# Fitting a minibinder to a bacterial Rrf2 regulator

How does a small helical protein grip a surface where opposite charges sit close together? This site on a bacterial Rrf2 family transcriptional regulator mixes arginines and lysines with acidic side chains, exposed hydrophobic groups and a glycine-rich loop. A binder has to cover it while making up for the water it displaces.

Target sequence: MKISSKGEYGLRALFDMTQHYDQSPRRSREIGEAQSVPEDYLNQLLITLRKAGLINSLRGPQGGHILARPPQQITLLEVIRELEGDVSPLAHSVEPTPVDKVLIDIWQQVEDETVKILSSVTLEDLLERYNHKQEQVMYYI

Starting binder, with three helices: MAERPRFEDLSPEERRALLREMLRLFRRLERAEDAYYRGYAEGEGPPSPEADAEFDRAYAAYVAYYEHNPEPTLEELDEFYQQ

Backbone model:
């Protein structure tokens, strides 16, 4: 599986909103500056994320974008499927040989493990892993 | 629902026209958002009815164009934006 720029920058946007979930909604300019995402591309991603039910958009003095659900309830699998569409790398052979059928089984196992990993990591888990790595950098000296 | 054509299936002229219009709509949205939030930032309270309505219109136009036209890649946007 290969993550496109859409997937990469969409995850950056969701990560920024995860970091601020208990604080305030994030305006697109703030997300773009914090995560180095061009604002016009970010606005396109935010439309996709809202249609997927992953974010809400609010108006008013504290307006901006916020996760639609707590970050503990949003898995990387859900995010990747919404941003990339079909996550299956498998191509169908018109007339598979016996060795192709064996290879298909192997590729299916790889896909199953990928799905298992991605479904086990939430946006909250991602934030916790990020924070842990930042602490490790602090202790290397 | 009808499947949108892919950006890669467009002629070079169609791609340029699409990207030019998307940039125009983004710039309109950017200006409308700035105007909407200006009063809050300056402590003058909520936006004028005109600024509020323009932000709604600019956002709706941007979303509608995005939903009915092919989605460019980041690379295609970067190349166009730098011109």
């Amino acid at each position: 599986m290969k993550i496109s720029s859409k997937g990469e920058y969409g995850l950056r946007a969701l990560f920024d909103m995860t970091q601020h979930y208990d604080q305030s909604p994030r305006r697109s300019r703030e997300i773009g500056e914090a995560q180095s995402v061009p604002e016009d591309y970010l606005n396109q991603l935010l439309i996709t994320l809202r249609k997927a039910g992953l974010i809400n958009s609010l108006r008013g003095p504290q307006g901006g974008h916020i996760l639609a659900r707590p970050p503990q309830q949003i898995t990387l699998l859900e995010v990747i499927r919404e941003l990339e569409g079909d996550v299956s790398p498998l191509a169908h052979s018109v007339e598979p040989t016996p060795v192709d059928k064996v290879l298909i089984d192997i590729w299916q196992q790889v896909e199953d493990e990928t799905v298992k990993i991605l479904s086990s990591v939430t946006l909250e888990d991602l934030l916790e892993r990020y924070n842990h790595k930042q602490e490790q950098v602090m202790y290397y000296i | 629902m009808a499947e949108r054509p892919r950006f890669e299936d467009l002629s070079p002229e169609e791609r340029r026209a699409l990207l030019r219009e998307m940039l125009r709509l983004f710039r309109r949205l950017e200006r409308a958002e700035d105007a909407y939030y200006r009063g809050y930032a300056e402590g003058e309270g909520p936006p004028s009815p005109e600024a509020d309505a323009e932000f709604d219109r600019a956002y709706a136009a941007y979303v509608a164009y995005y939903e009915h036209n092919p989605e460019p890649t980041l690379e295609e946007l970067d190349e166009f934006y730098q011109q």

All structures here are computed, and the outcomes are judged from those models rather than measured. Each candidate is compared with the parent sequence, the best design up to that point. Substitutions always refer to the binder.

## Candidate 1: Y40F/D78S

The binder's Tyr40, on helix 1, rests against the target's loop residues Gly60 and Pro61, while its Asp78, on helix 3, has no lasting contact. The pair of substitutions is predicted to be harmless, and the parent sequence stays. Phe40 covers the same loop and Ser78 remains uninvolved, suggesting that the tyrosine hydroxyl contributes little.

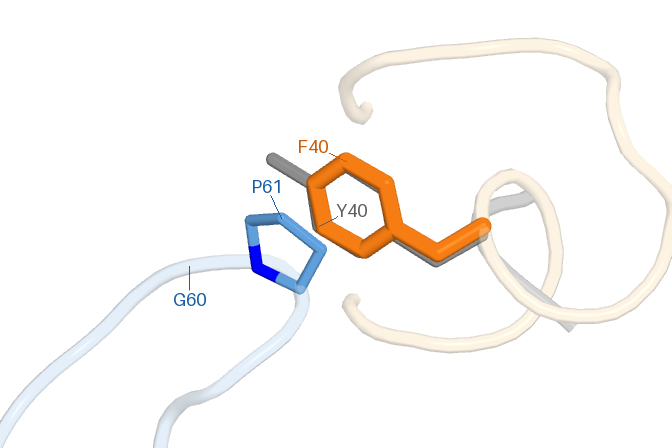
Y40F beside the target's Gly60 and Pro61, with the old side chain in gray, the new one in orange and target residues in blue. Throughout, dashed lines are the polar contacts of just the one model drawn; the text counts only contacts that most of the models share.

## Candidate 2: D34L/L77F

Asp34 on binder helix 1 forms a salt bridge with the target's Arg29, and Leu77 on helix 3 lies against the target's Tyr41. Predicted affinity falls, so both are retained. The model cannot place this candidate reliably. Either the lost charge or the bulkier ring could be responsible.

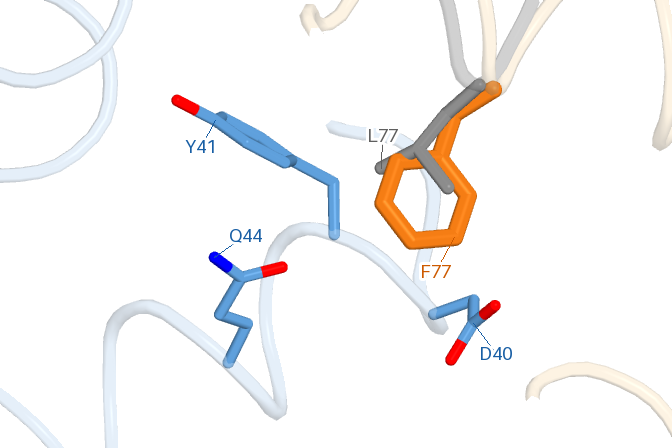
L77F near the target's Asp40, Tyr41 and Gln44.

## Candidate 3: F26K

The binder's Phe26, on helix 1, lies across the target's Glu39 and Asp40. With lysine there, the modelled interaction gets weaker and no dependable binding arrangement emerges. Phe26 stays. Although acidic neighbors seem to invite a positive charge, the broad ring probably supplies packing that a flexible lysine cannot.

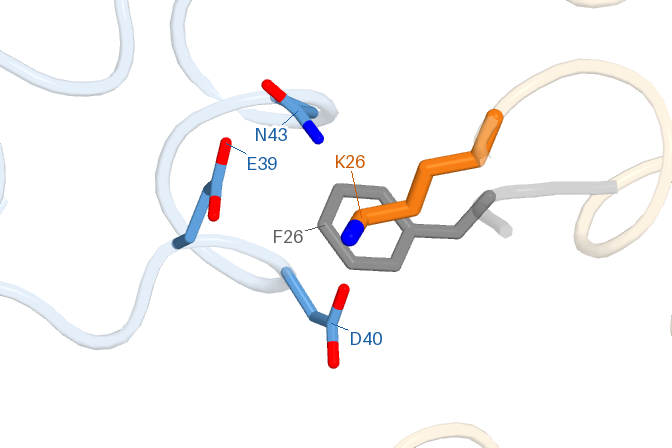
F26K with the target's Glu39, Asp40 and Asn43.

## Candidate 4: Y59E

Tyr59 on binder helix 2 leans on the target's Arg50 and hydrogen bonds to it. Glutamate is predicted to be helpful, and this becomes the parent sequence. Glu59 forms salt bridges with the target's Arg50 and Arg59, while the binder's Asp52 loses its bridge to the latter. A carboxylate seems well suited to the space between these arginines.

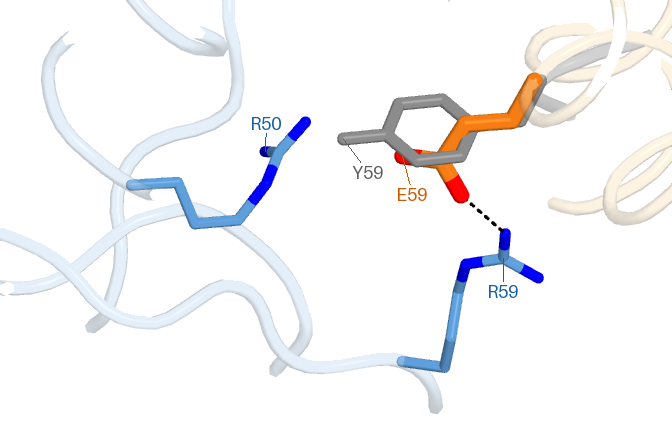
Y59E with the target's Arg50 and Arg59.

## Candidate 5: E30Q/Y62F

Glu30 on binder helix 1 pairs with the target's Arg29 but sits near its negatively charged Glu39. Tyr62 on helix 2 contacts the target's Asn43 and Ile47 and hydrogen bonds to its Asp40 backbone. Predicted affinity rises, and both substitutions carry forward.

Gln30 rests against Arg29 and hydrogen bonds to Glu39, plausibly relieving repulsion. Phe62 gives up the backbone hydrogen bond but adds the target's Gln44 to its packing partners. Either change could account for the gain.

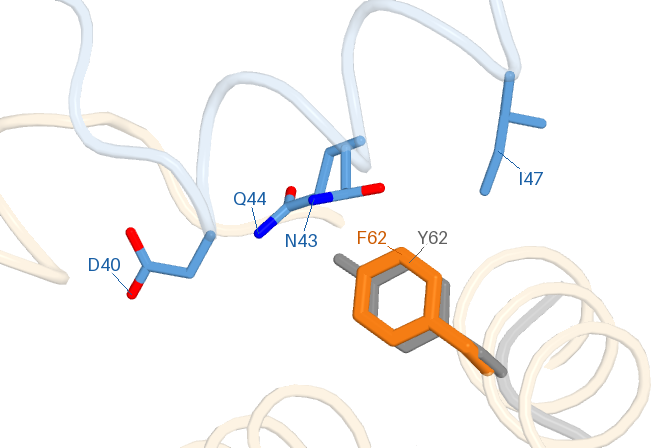
Y62F among the target's Asp40, Asn43, Gln44 and Ile47.

## Candidate 6: E59L

In the current parent sequence, the binder's Glu59 pairs with the target's Arg59. Leucine makes the modelled interaction much weaker, leaving the binder's placement uncertain, so glutamate remains. Unlike tyrosine or glutamate, leucine offers the nearby arginines no polar partner, which may explain the drop.

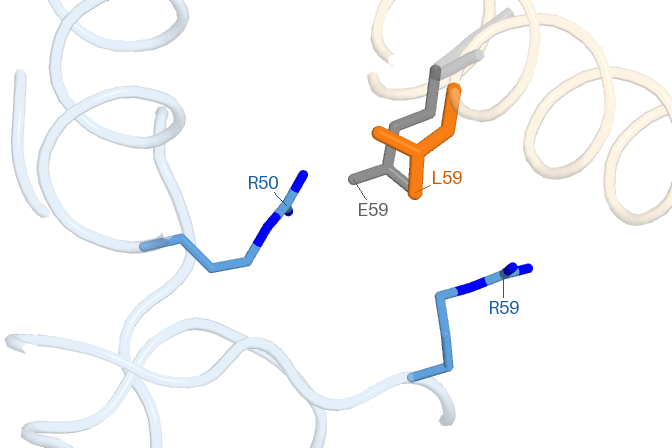
E59L near the target's Arg50 and Arg59.

## Candidate 7: D52E

Asp52 on binder helix 2 now only grazes the target's Arg59. Lengthening it leaves predicted affinity about the same, and the substitution is not adopted. Glu52 makes equally marginal contact, perhaps because the binder's Asp56 and Glu59 already serve that arginine.

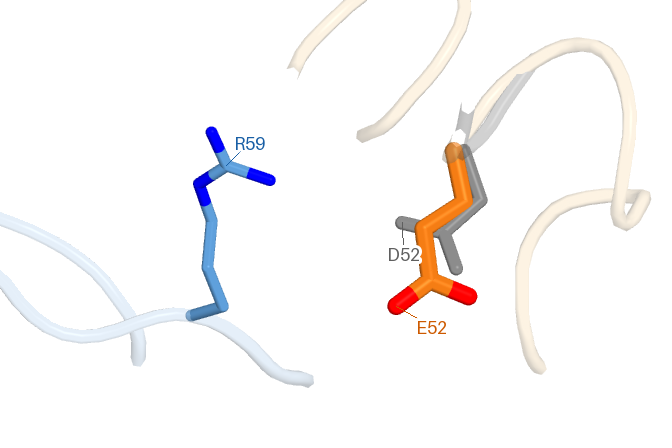
D52E beside the target's Arg59.

## Candidate 8: V63I

Val63 on binder helix 2 meets the target's Ile47 in a hydrophobic contact. Isoleucine is predicted to be harmless but brings no clear gain, so valine stays. Ile63 touches the same partner, and its extra carbon appears to fit without adding much.

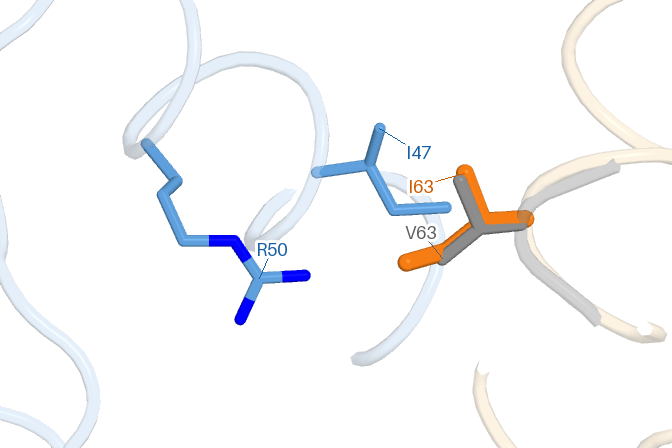
V63I with the target's Ile47 and Arg50.

## Candidate 9: L29I/D56S

Leu29 on binder helix 1 brushes the target's Asn43, and Asp56 on helix 2 makes a salt bridge to the target's Arg59. The modelled interaction gets weaker, and neither substitution is kept.

Ile29 has no consistent contact and Ser56 scarcely reaches Arg59. The binder's Asp52 resumes its bridge to that arginine, while its Tyr37 leaves the target's Gly63. Losing the Asp56 charge is a plausible cause, though branched isoleucine could also disturb helix 1.

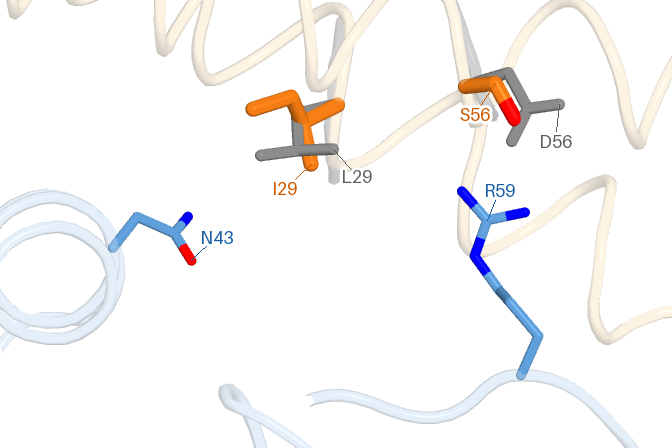
D56S and L29I with the target's Asn43 and Arg59.

## Candidate 10: F55K/V63I

Phe55 on binder helix 2 lies against the target's Arg59, and Val63 against the target's Ile47. Predicted affinity falls sharply, leaving the parent sequence in place.

Ile63 keeps its contact, but Lys55 finds no stable partner. Again the binder's Asp52 picks up Arg59 and its Tyr37 loses the target's Gly63. Since V63I alone changes little, F55K is the likely cause: it replaces a ring that can lie along arginine with a charge that repels it.

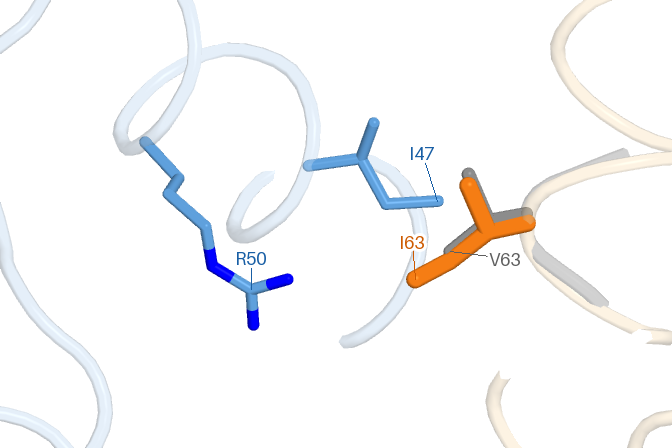
V63I beside the target's Ile47 and Arg50.

## Candidate 11: Y40F/E67L

The binder's Tyr40 covers the target's Gly60 and Pro61, while Glu67 on helix 2 forms a salt bridge with the target's Lys51. This combination is predicted to be harmful and is set aside.

Phe40 preserves the loop contacts, Leu67 merely rests against Lys51, and the binder's Phe26 gains contact with the target's Asn43. Y40F was tolerated in candidate 1, so suspicion falls on the missing salt bridge.

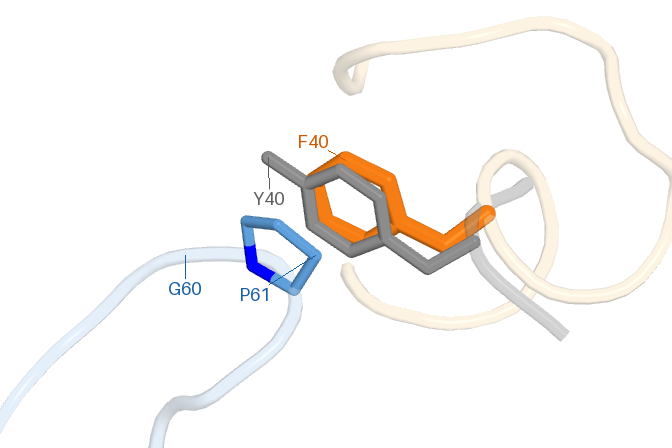
Y40F against the target's Gly60 and Pro61.

## Candidate 12: L29I/Y37L

On binder helix 1, Leu29 lightly touches the target's Asn43, and Tyr37 contacts the target's Arg27 and Gly63. The modelled interaction gets far weaker, and the parent sequence stands. No reliable complex is predicted. Leucine may be too short to span tyrosine's partners, but L29I also appeared in an earlier setback and cannot be cleared.

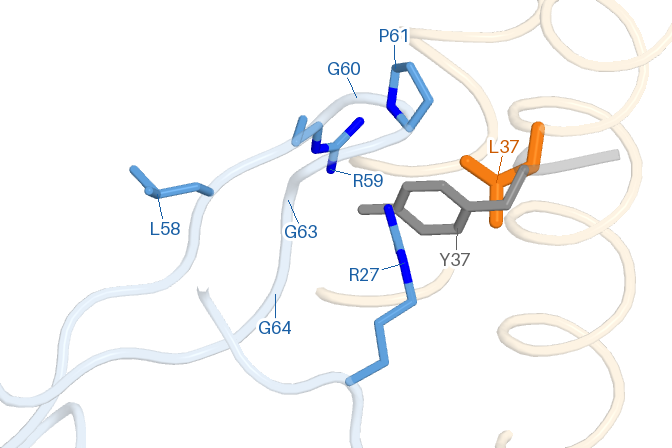
Y37L near the target's Arg27 and the loop around Gly60 and Gly63.

## Candidate 13: E71T/Y81K

Glu71, in the binder loop before helix 3, pairs with the target's Lys6. Tyr81 on helix 3 touches and hydrogen bonds to the target's Asp40. Together the substitutions are predicted to be helpful, and both join the parent sequence.

Thr71 gives up Lys6 and just reaches the target's Gln44, while Lys81 forms a salt bridge with Asp40. The binder's Leu23 and Phe26 also gain contact with the target's Asp40 and Asn43, respectively. The new charge pair is an appealing explanation, although neither substitution is tested alone.

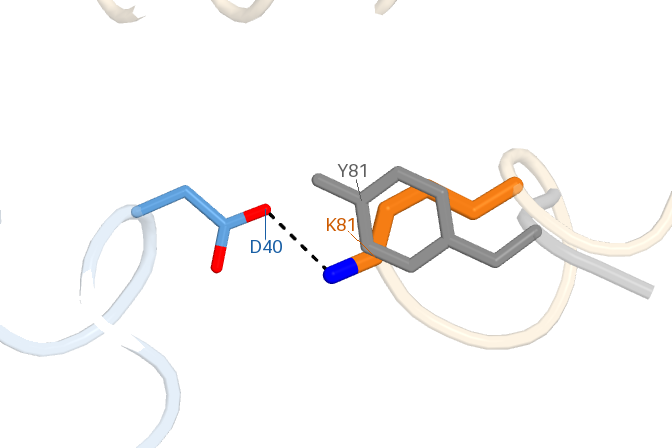
Y81K beside the target's Asp40.

## Candidate 14: E33G/Y66G

Glu33 on binder helix 1 sits near the like charge of the target's Glu39. Tyr66 on helix 2 covers the target's Gln44 and Ile47 and hydrogen bonds to its Thr48. Predicted affinity falls steeply, and both substitutions are discarded.

Gly33 makes no lasting contact, Gly66 hardly reaches Gln44 and Ile47, and the binder's Val63 loses Ile47 too. Salt bridges gained at the target's arginines do not compensate. Removing the ring probably leaves a gap, and glycine may destabilize either helix.

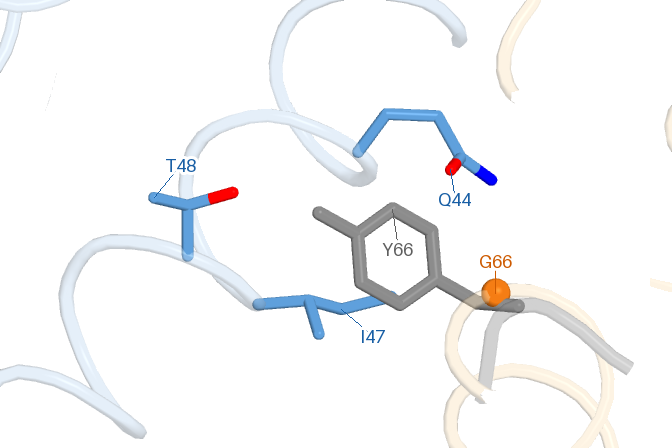
Y66G with the target's Gln44, Ile47 and Thr48.

## Candidate 15: Q30E/Y66R

The binder's Gln30 contacts the target's Arg29 and Glu39, and its Tyr66 spans the target's Gln44, Ile47 and Thr48. With both replaced, the modelled interaction gets weaker, so the parent sequence is unchanged.

Glu30 restores both the bridge to Arg29 and the repulsion with Glu39. Arg66 keeps Ile47 and the Thr48 hydrogen bond, but loses Gln44 and approaches the target's positive Lys51. Each substitution puts like charges together, so either may be at fault.

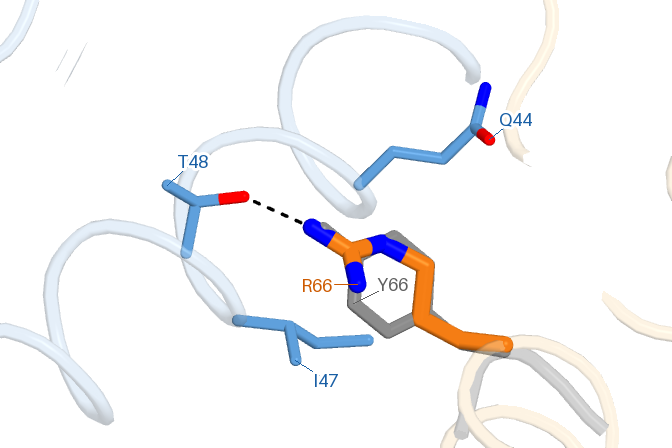
Y66R with the target's Gln44, Ile47 and Thr48.

## Candidate 16: M22F/L23M

On binder helix 1, Met22 has no consistent target contact, while Leu23 touches the target's Asp40. Predicted affinity rises, making this the new parent sequence.

Phe22 reaches the target's Asp40 and Gln44, and Met23 keeps the Asp40 contact. The binder's Tyr66 trades Gln44 for the target's Lys51, its Thr71 settles against Gln44, and its Glu59 regains the target's Arg50. Added coverage by the ring may explain the gain, though Met23 could contribute.

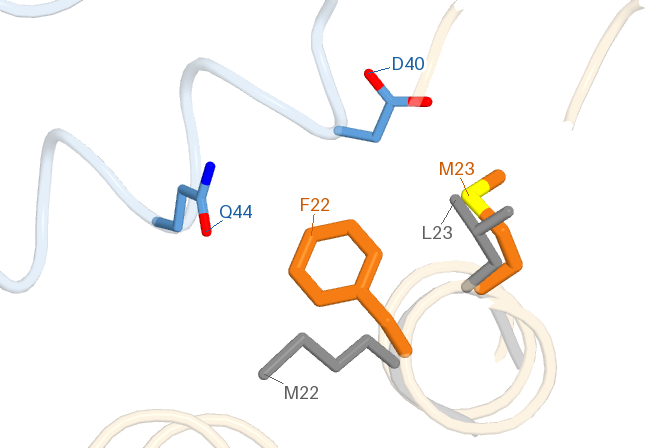
M22F and L23M with the target's Asp40 and Gln44.

## Candidate 17: P5L/L74P

Pro5, in the binder's opening loop, has no steady partner. Leu74 on helix 3 nestles among the target's Ser5, Tyr9, Pro38 and Tyr41. The modelled interaction is essentially unchanged, and the parent sequence is retained.

Leu5 remains uninvolved. Pro74 keeps all but Pro38, and the binder's Glu75 gains a hydrogen bond to Ser5. Proline probably fits because it is nonpolar and lies near the start of the helix.

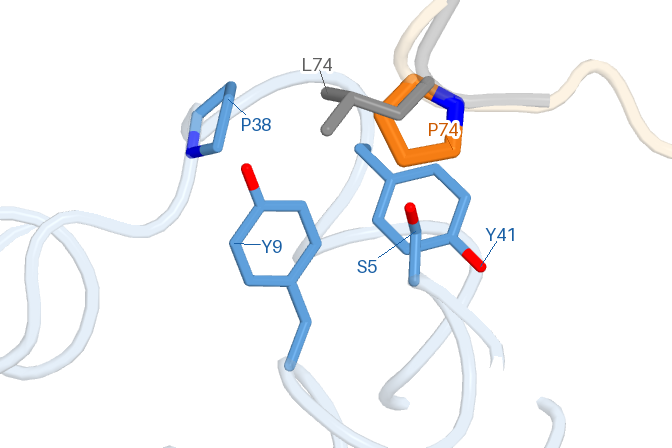
L74P among the target's Ser5, Tyr9, Pro38 and Tyr41.

## Candidate 18: Y37L/F55R

The binder's Tyr37 contacts the target's Arg27 and Gly63, and its Phe55 lies against the target's Arg59. Replacing both is predicted to be very harmful, and neither change is kept.

Leu37 retains only Arg27, while Arg55 brings a positive charge beside Arg59. The binder's Tyr36 also shifts from Arg59 to the target's Gly60, which its Tyr40 releases. This echoes candidates 10 and 12 and suggests that both rings matter, without separating their effects.

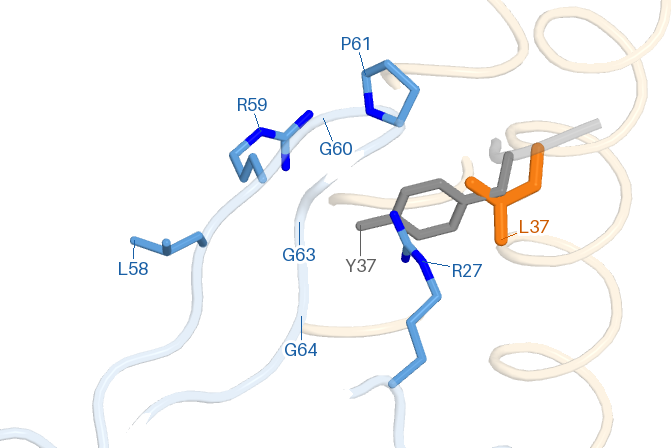
Y37L near the target's Arg27 and the stretch from Leu58 to Gly64.

## The best design and what this target wants

Candidate 16 is the overall best, combining M22F/L23M/E30Q/Y59E/Y62F/E71T/Y81K. Its predicted affinity is far above that of the starting binder, and its interface is modelled with confidence.

Final sequence: MAERPRFEDLSPEERRALLREFMRLFRRLQRAEDAYYRGYAEGEGPPSPEADAEFDRAEAAFVAYYEHNPTPTLEELDEFKQQ

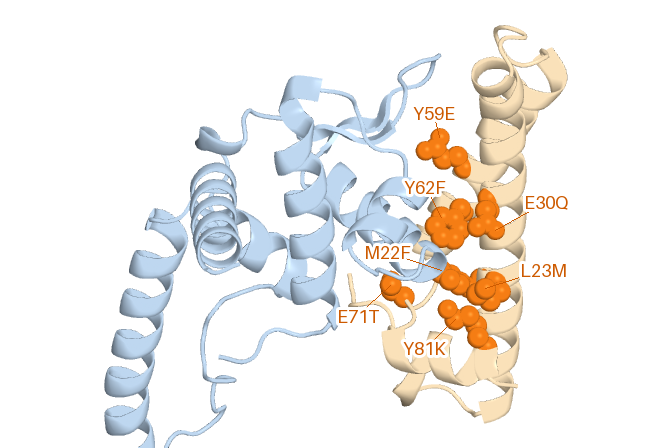
The final complex, with the target in pale blue, the binder in pale orange and side chains that differ from the start as orange spheres.

The predictions favor acidic side chains facing the target's positive charges. The clearest case is binder Glu59 between the target's Arg50 and Arg59. Support for binder Asp34, Asp56 and Glu67, facing the target's Arg29, Arg59 and Lys51 respectively, comes from paired substitutions and is less direct. Paired changes also favor neutral Gln30 on the binder between the target's Arg29 and Glu39, and Lys81 opposite its Asp40.

The models also favor aromatic rings, even over charged ground. Binder Phe22 and Phe26 cover the region around the target's Asp40, while Tyr36, Tyr37, Tyr40 and Phe55 line its Arg59 loop. Binder Phe62 and Tyr66, joined by aliphatic Val63, surround the target's Ile47. Nonpolar residues at binder positions 74 and 77 meet the target's Tyr41.

The predictions argue against lysine at binder position 26, positive charge at 55, leucine at 59 and, more tentatively, shrinking the rings at 37 or 66. Conservative changes at 40, 52 and 63 appear tolerated but bring no predicted gain.